The binder covers a face of β-strands and bordering loops on an orphan lipoprotein from Pseudoalteromonas ulvae, a surface where polar side chains mingle with aromatic and aliphatic ones.

The target sequence is: MPRFIPLLSSLFILSACNATLTPEQQAEVEKLSACDKINALVKGYSNEFNGLKSQKVTNKYADIWQAKYQLVGDRCQISQFSGQQLAYQCQKGFNNQVDALENYKEAVAFTQACLSPDNWKMEQVSNGQSVRTNFHLENFPIISIHSGKTLAKMNNTWSTSFQVGAQPTSYAK

We start from a three-helix minibinder of 76 residues: NDKEEKLTAERFTFLFNQMVEDIAFDAGSDPKKLVKDLKKLAKQYEKAIKSSDNKNGVFEKLYEILLELIKKYENQ

Here is the predicted structure of the unmutated complex.
């Protein structure tokens, strides 16, 4: 058998070392499909995402971890605010609506392809320039994908987000 | 230390932005519902700030942004 396989492994390690993961851990993550990550997050929800969290930042208000897996953008986190349930969140910013919407459509597509064989229900809702797709299955966390204009910034900034777990509006109830 | 404080601010700002965007989506084009739900979130931040010995921390800054959003949309 050829001895060229080790060289390819080294290249992957170098390209992925921008997080707290070891090179071996990063290589393991790079082998995962989007669906592998989604299934792991869904399964992990019931056990506080054990094994899916890395570097932690905490204070009296909340615990926030960097997430080991990325599904939208390259900065994803798992957090708990003020006694709420843990949730996984990714977000990526864009300078325009078209690029944000394209990323949203990609995320909906790979999530739908992953979840439809297991009878997850899908609901899409639009409000003005914002769009959201929710995936529902009884006794499982809601998976929510959103694109829209960022409200908290004065500039016309657009984003796409991917969430597993409690919706932020549930903390208001 | 400055590095830890910057990381903390970035991560809490990320969480805050997501909460606000979800509230905005649920409100749709109804500014009264938007303001009502932003005020509910502001009460949670107020409680968190009162239980803290870290004045002018990240939650105080995010609370001020929230009050500015409430003021902006009350006039619509």
């Amino acid at each position: 058998m050829p001895r060229f396989i080790p060289l390819l492994s080294s290249l992957f390690i170098l390209s992925a070392c921008n997080a707290t993961l070891t090179p071996e851990q990063q290589a393991e993550v790079e082998k995962l499909s989007a669906c592998d990550k989604i299934n792991a997050l869904v399964k992990g929800y019931s056990n506080e995402f054990n094994g899916l969290k890395s570097q932690k930042v905490t204070n009296k208000y909340a615990d926030i971890w960097q997430a080991k897996y990325q599904l939208v953008g390259d900065r994803c986190q798992i957090s708990q605010f003020s006694g709420q349930q843990l949730a996984y969140q990714c977000q990526k910013g864009f300078n325009n609506q078209v690029d944000a919407l394209e990323n949203y459509k990609e995320a909906v597509a790979f999530t739908q392809a992953c979840l439809s064989p297991d009878n997850w229900k899908m609901e899409q809702v639009s409000n003005g320039q914002s769009v959201r797709t929710n995936f529902h299955l009884e006794n499982f966390p809601i998976i929510s994908i959103h694109s829209g204009k960022t409200l908290a910034k004065m500039n016309n900034t657009w984003s796409t987000s991917f969430q597993v777990g409690a919706q932020p509006t549930s903390y208001a109830k | 230390n400055d590095k830890e404080e910057k990381l903390t601010a970035e991560r809490f700002t990320f969480l805050f932005n997501q909460m606000v965007e979800d509230i905005a989506f649920d409100a749709g084009s109804d500014p009264k519902k938007l303001v009502k739900d932003l005020k509910k979130l502001a009460k949670q931040y107020e409680k968190a700030i009162k239980s803290s010995d870290n004045k002018n921390g990240v939650f105080e800054k995010l609370y001020e942004i929230l009050l500015e959003l409430i003021k902006k949309y009350e006039n619509q």

Every structure here is computed, and every change in binding is a prediction rather than a measurement. Each variant is made from, and compared with, the best design so far, which we call the parent.

Will the target be bound less tightly with glutamine in place of the binder's Lys40 and histidine in place of Tyr45? Yes, less tightly, the prediction says. On helix 2, position 40 only grazes target Ala172 with either side chain. Tyr45, however, rests against target Phe81, while histidine finds no lasting partner. Losing that aromatic contact is the likelier cause.

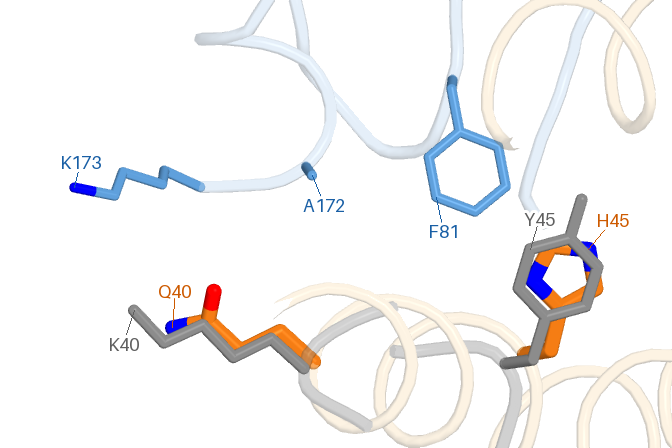
Histidine in place of Tyr45 and glutamine in place of Lys40, near target Phe81 and Ala172, with old side chains gray, new ones orange and target residues blue. Only one of the repeated predictions is pictured each time, with dashes for its possible hydrogen bonds; a bond that most other predictions lack is treated as absent in the text.

How do lysine in place of Glu21 and phenylalanine in place of Leu41 change binding? They sharply erode predicted binding. Glu21, on helix 1, lies against target Thr150 and hydrogen-bonds to the backbone of Leu151; lysine turns to target His146 and Ser159 instead. Position 41 trades target Tyr171 for Phe81. A carboxylate can accept a backbone hydrogen bond and lysine's amine cannot, which may explain part of the loss.

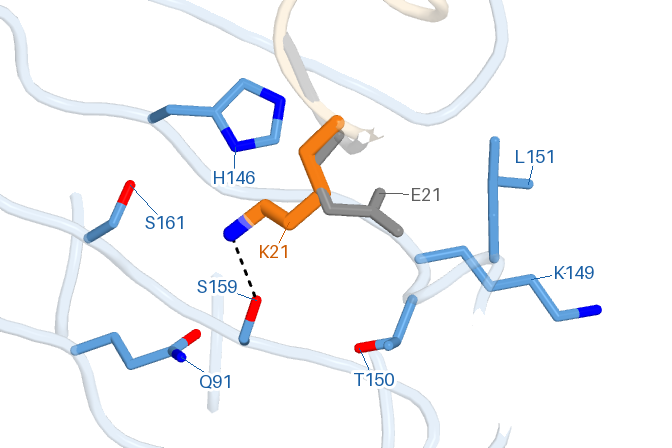
Lysine in place of Glu21, with target His146, Thr150, Leu151 and Ser159.

If we put arginine in place of Leu7, alanine in place of Phe14 and tryptophan in place of Leu34, do we lose affinity? Yes, predicted affinity falls steeply. Phe14 spreads from helix 1 across target Gln77, Gln89, Cys90 and Gln91, a patch that alanine hardly reaches. Arginine gives up Leu7's contact with target Val57, while position 34 stays against target Leu151. Stripping nonpolar cover from the strands probably does the harm.

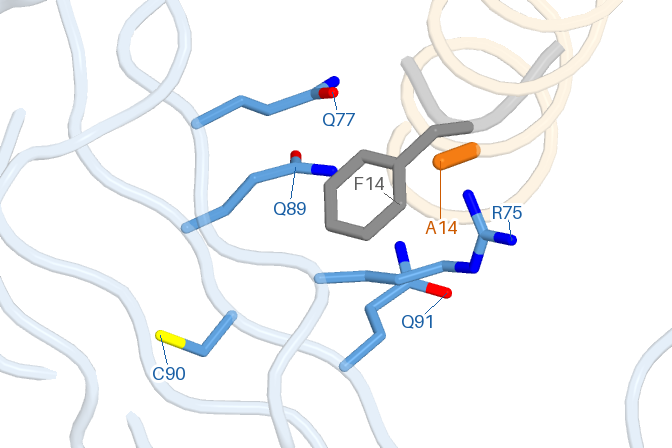
Alanine in place of Phe14, over target Gln77, Gln89, Cys90 and Gln91.

Will the hold loosen with threonine in place of Asp26, valine in place of Ala48 and arginine in place of Ser52? Yes, it is predicted to loosen. Asp26's hydrogen bond to target Thr169 disappears, as does Ser52's to target Tyr61. Valine keeps alanine's contact with Tyr61 and also reaches target Phe81, apparently without making up the difference.

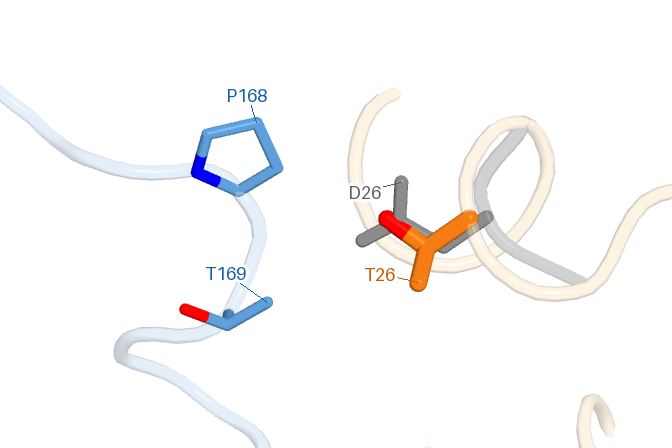
Threonine in place of Asp26, beside target Pro168 and Thr169.

What happens with arginine in place of Glu21, methionine in place of Ala48 and glutamine in place of Asp53? Expected binding is much weaker. The binder cannot be placed reliably, so we can reason only from the parent. There Asp53 has no stable target partner, which points suspicion at reversing the charge beside target Leu151 or adding bulk against target Tyr61.

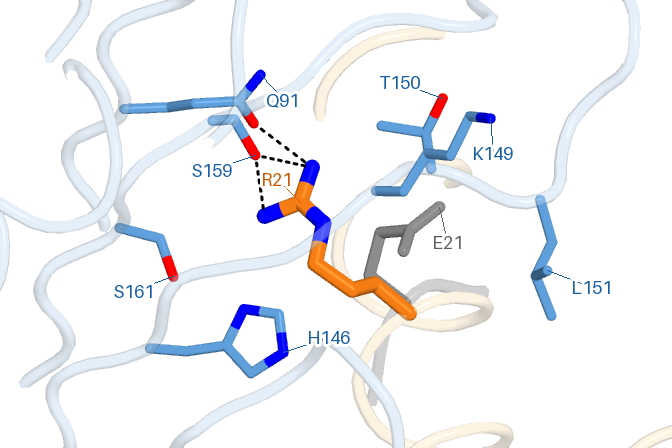
Arginine in place of Glu21, with target His146, Thr150 and Leu151.

Do we lose affinity with methionine in place of Glu21 and isoleucine in place of Leu41? Yes, computed affinity drops a long way, and the docking is uncertain. Methionine has roughly glutamate's reach but is a poor hydrogen-bond partner for the target backbone. Isoleucine's branching might also disturb the fit that Leu41 has with target Tyr171.

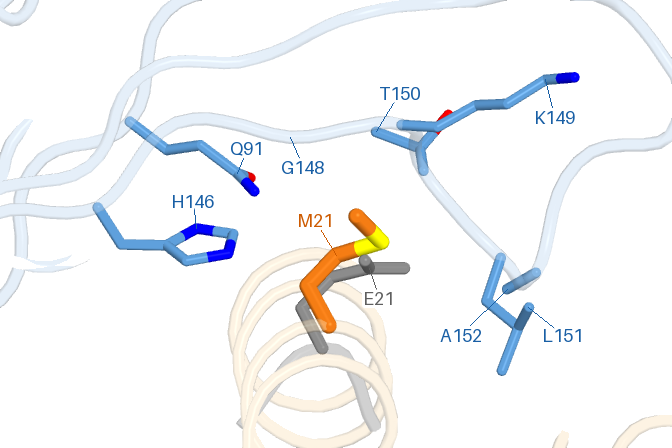
Methionine in place of Glu21, overlaid on the parent's pose near target Thr150 and Leu151.

Will the target be held less tightly with histidine in place of Gln18 and arginine in place of Phe25? Yes, modelled binding is weaker. Histidine retains the contact with target Gln89 and adds a hydrogen bond to Gln163. But Phe25 nestles among target Val125, Asn127, Ser130, Val131, Arg132 and His146, and of these arginine keeps only Arg132, a like charge. Lost packing and repulsion plausibly outweigh the new bond.

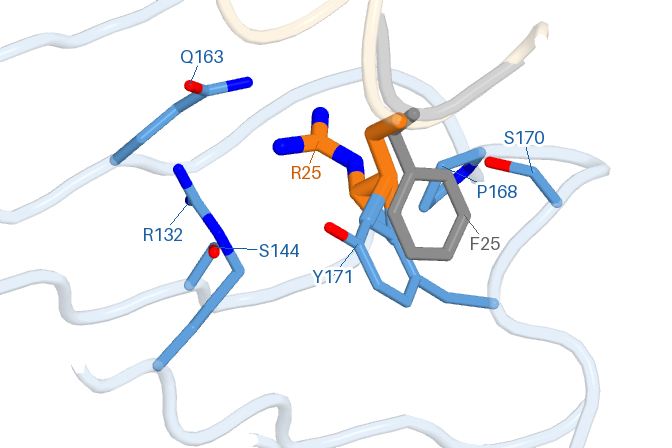
Arginine in place of Phe25 near target Arg132, with the parent overlaid on the variant's pose.

How does binding respond to leucine in place of both Ala24 and Ser52? It is predicted to suffer badly, and no trustworthy arrangement emerges. In the parent, Ala24 just brushes target Leu151, and Ser52 hydrogen-bonds to target Tyr61. Leucine could crowd the first site and cannot supply the side-chain bond at the second.

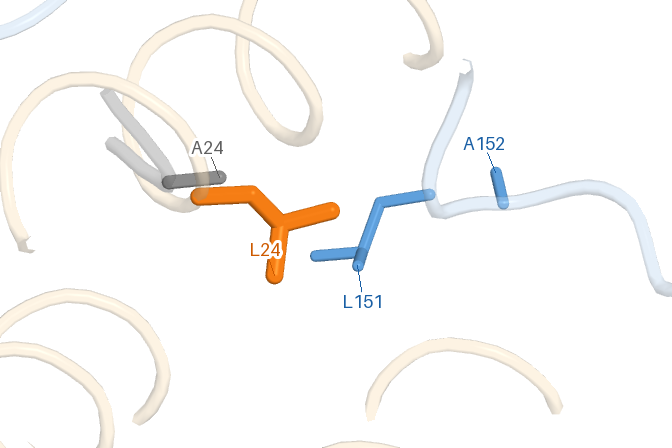
Leucine in place of Ala24, overlaid on the parent's pose beside target Leu151 and Ala152.

If we put arginine in place of Glu10, isoleucine in place of Glu21 and asparagine in place of Ala48, does affinity fall? Yes, the predicted fall is large, with the new contacts unresolved. Glu10 forms a salt bridge with target Arg75, which arginine would be expected to repel. Isoleucine lacks Glu21's hydrogen-bonding group, and asparagine brings a polar amide to target Tyr61. Any of these could contribute.

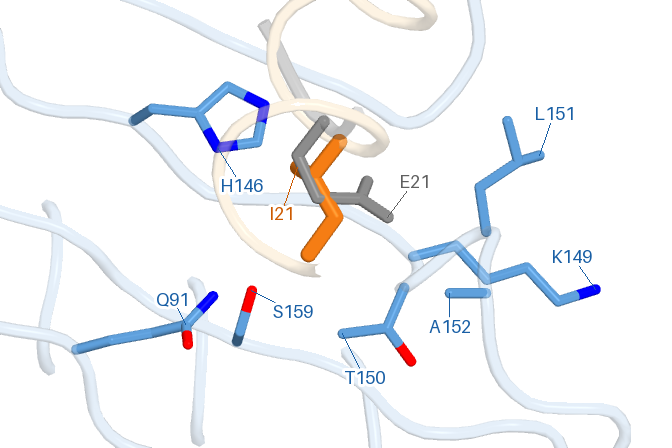
Isoleucine in place of Glu21, overlaid on the parent's pose near target Thr150 and Leu151.

Will binding weaken with arginine in place of Met19 and phenylalanine in place of Leu34? Yes, greatly, in a prediction that leaves the binder's position in doubt. Met19 lies against target Phe81 and Tyr171, and Leu34 against target Leu151. Burying a charge at the first site may be costly, as may fitting a rigid ring into the second.

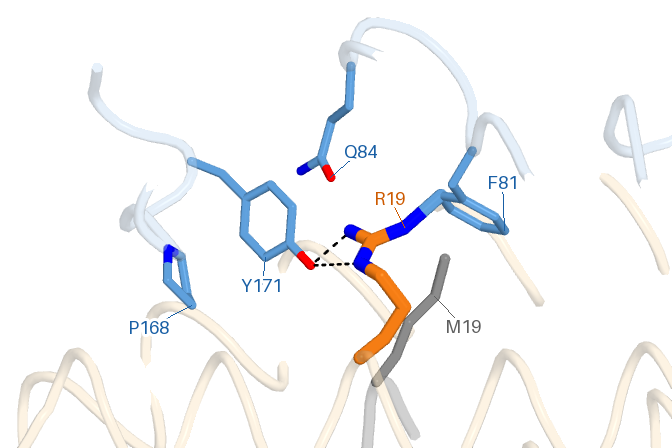
Arginine in place of Met19, with target Phe81, Pro168 and Tyr171.

What do lysine in place of Arg11 and serine in place of Leu15 do to binding? They boost predicted binding, and this variant becomes the parent. Lysine still lies along target Val57, Ile64 and Gln66, but exchanges arginine's hydrogen bond to the target's Gln55 backbone for one to Gln66. Serine keeps leucine's contact with target Phe81 and adds a hydrogen bond to Gln77. Pairing helix 1 with these glutamines seems to outweigh losses elsewhere, including the bond from binder Ser52 to target Tyr61, though neither mutation can be credited alone.

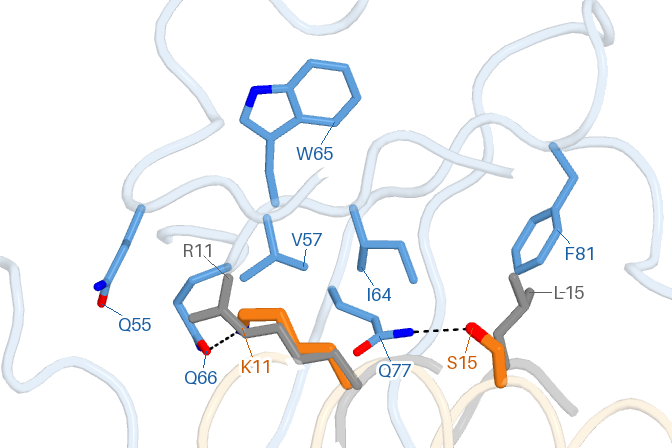
Lysine in place of Arg11 and serine in place of Leu15, with target Gln55, Gln66, Gln77 and Phe81.

Does it cost affinity to put aspartate in place of Glu10, valine in place of Ala27 and methionine in place of Phe59? Yes, the computed cost is heavy, and there is no dependable structure to explain it. In the parent, Phe59 on helix 3 meets target Tyr61, and Ala27 skims target Asn127. Removing the ring, enlarging the alanine and shortening the acid all remain possible causes.

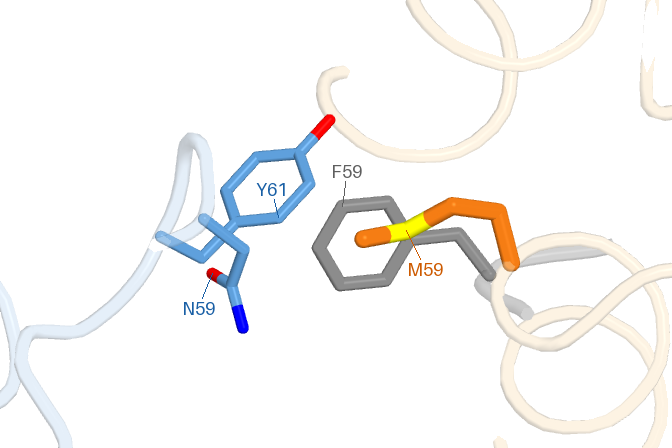
Methionine in place of the binder's Phe59, beside target Asn59 and Tyr61.

Will the target be bound less tightly with isoleucine in place of Phe12, leucine in place of Glu21 and isoleucine in place of Glu68? Yes, far less tightly by prediction, with no settled placement. Phe12 covers target Asn59, Ala62, Ile64 and Phe81, probably too broad a patch for isoleucine, and leucine cannot reproduce Glu21's bond to the target backbone. Glu68, scarcely meeting target Met154, is a weaker suspect.

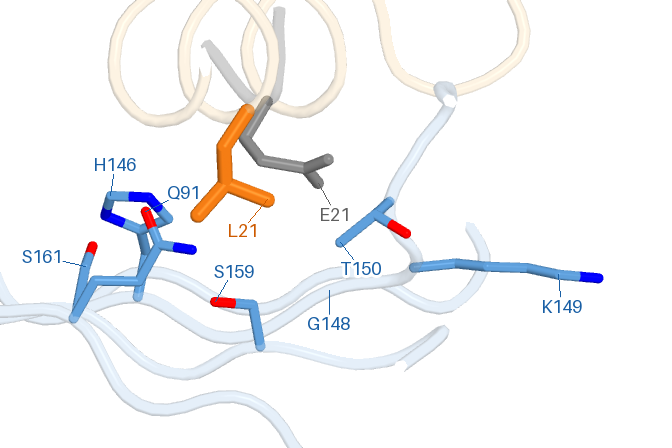
Leucine in place of Glu21, with target Gln91, His146, Thr150 and Ser159.

How is binding changed by aspartate in place of Glu68 and glutamine in place of Lys72? Predicted binding stays about as it is, and we keep the parent. Position 68 loses its faint touch on target Met154, and position 72 has no regular partner either way. These helix 3 side chains appear to contribute little.

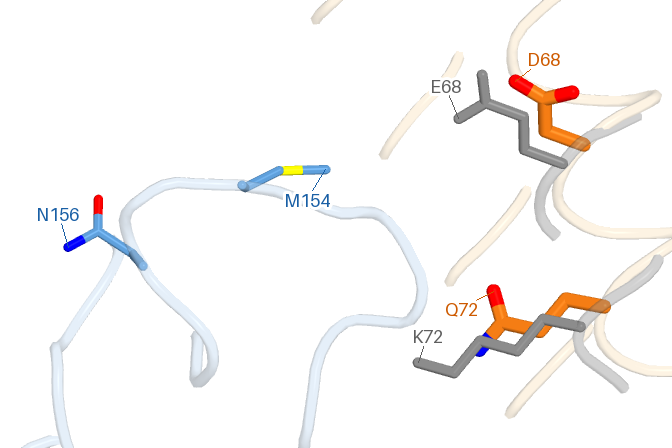
Aspartate in place of Glu68 and glutamine in place of Lys72, near target Met154 and Asn156.

If we put glutamine in place of Glu4, methionine in place of Gln18 and glutamate in place of Gln44, do we lose affinity? No, we gain predicted affinity, and all three mutations pass into the new parent. Where Gln18 leans on target Gln89, methionine also reaches Gln91 and Ser161, and its backbone hydrogen-bonds to target Gln167. Gln4 comes lightly against target Lys56 and Val57, and position 44 remains at the fringe near target Ala172. Methionine's flexible, nonpolar chain may fill the space over the strands better, although its effect is not isolated.

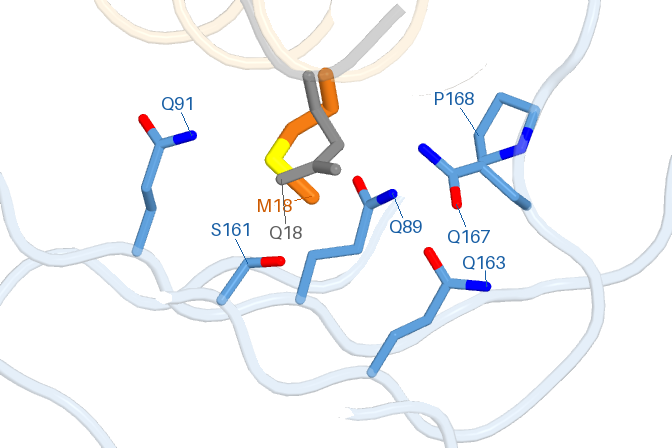
Methionine in place of Gln18, with target Gln89, Gln91, Ser161 and Gln167.

Will the grip slacken with arginine in place of Gln4, methionine in place of Phe25 and valine in place of Ala27? Yes, it is expected to slacken severely, and the complex cannot be modelled with confidence. Gln4 and Ala27 make only glancing contacts, so the loss of Phe25's ring from the patch around target Val125, Arg132 and His146 is a natural explanation. Yet valine at 27 also features in an earlier steep decline and may share the blame.

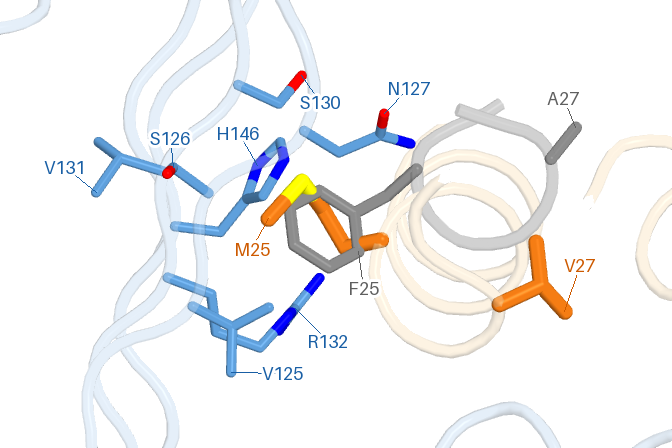
Methionine in place of Phe25 and valine in place of Ala27, with target Val125, Asn127, Arg132 and His146.

What is the effect of serine in place of Asp22 and isoleucine in place of Ser51? They leave computed binding roughly level, so the parent stands. Serine abandons Asp22's salt bridge with target Arg132, and isoleucine loses Ser51's hydrogen bonds to target Lys60 and Tyr61. The contacts do not readily explain this tolerance; perhaps water satisfies these polar groups about as well.

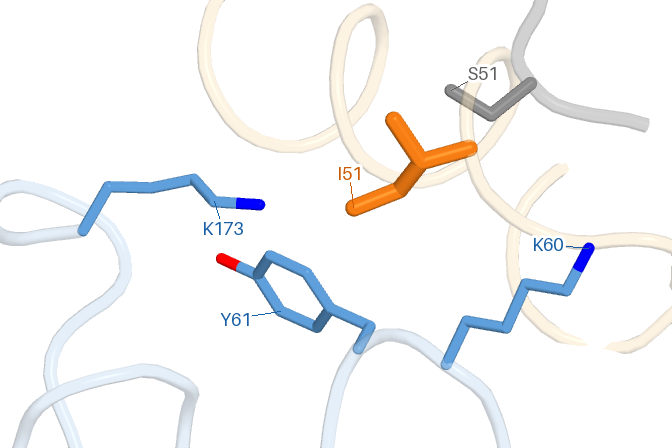
Isoleucine in place of Ser51, beside target Lys60 and Tyr61.

The best design is therefore the parent carrying Gln4, Lys11, Ser15, Met18 and Glu44. It is predicted to bind far better than the starting design, with a confidently modelled interface.

Its sequence is: NDKQEKLTAEKFTFSFNMMVEDIAFDAGSDPKKLVKDLKKLAKEYEKAIKSSDNKNGVFEKLYEILLELIKKYENQ

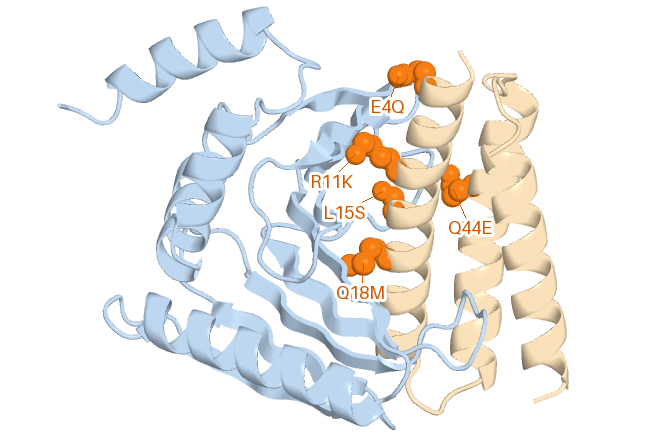
The final complex, with the target pale blue, the binder pale orange and side chains that differ from the start as orange spheres.

What, then, does this target want? Because the mutations come in groups, each positional preference is an inference. The predictions favor an interface carried by helix 1, with aromatic rings at 12, 14 and 25 lying over the strands near target Ile64, Gln89 and Arg132, respectively. They favor lysine at 11 together with serine at 15, bonding to target Gln66 and Gln77, and methionine at 18. They also favor glutamate at 21, which in the final model hydrogen-bonds to target Gln91 and Ser159 rather than the Leu151 backbone. Alongside, the binder's Met19, Tyr45, small Ala48 and Phe59 offer nonpolar surfaces to the target's aromatic Tyr61, Phe81 and Tyr171.

The predictions disfavor variants with a positive or nonpolar side chain at binder position 21, arginine at 19 or 25, extra bulk at 24, 27, 48 or 52, a replacement for Glu10, or the loss of an interface ring. They are more forgiving of the substitutions tried at 22, 51, 68 and 72.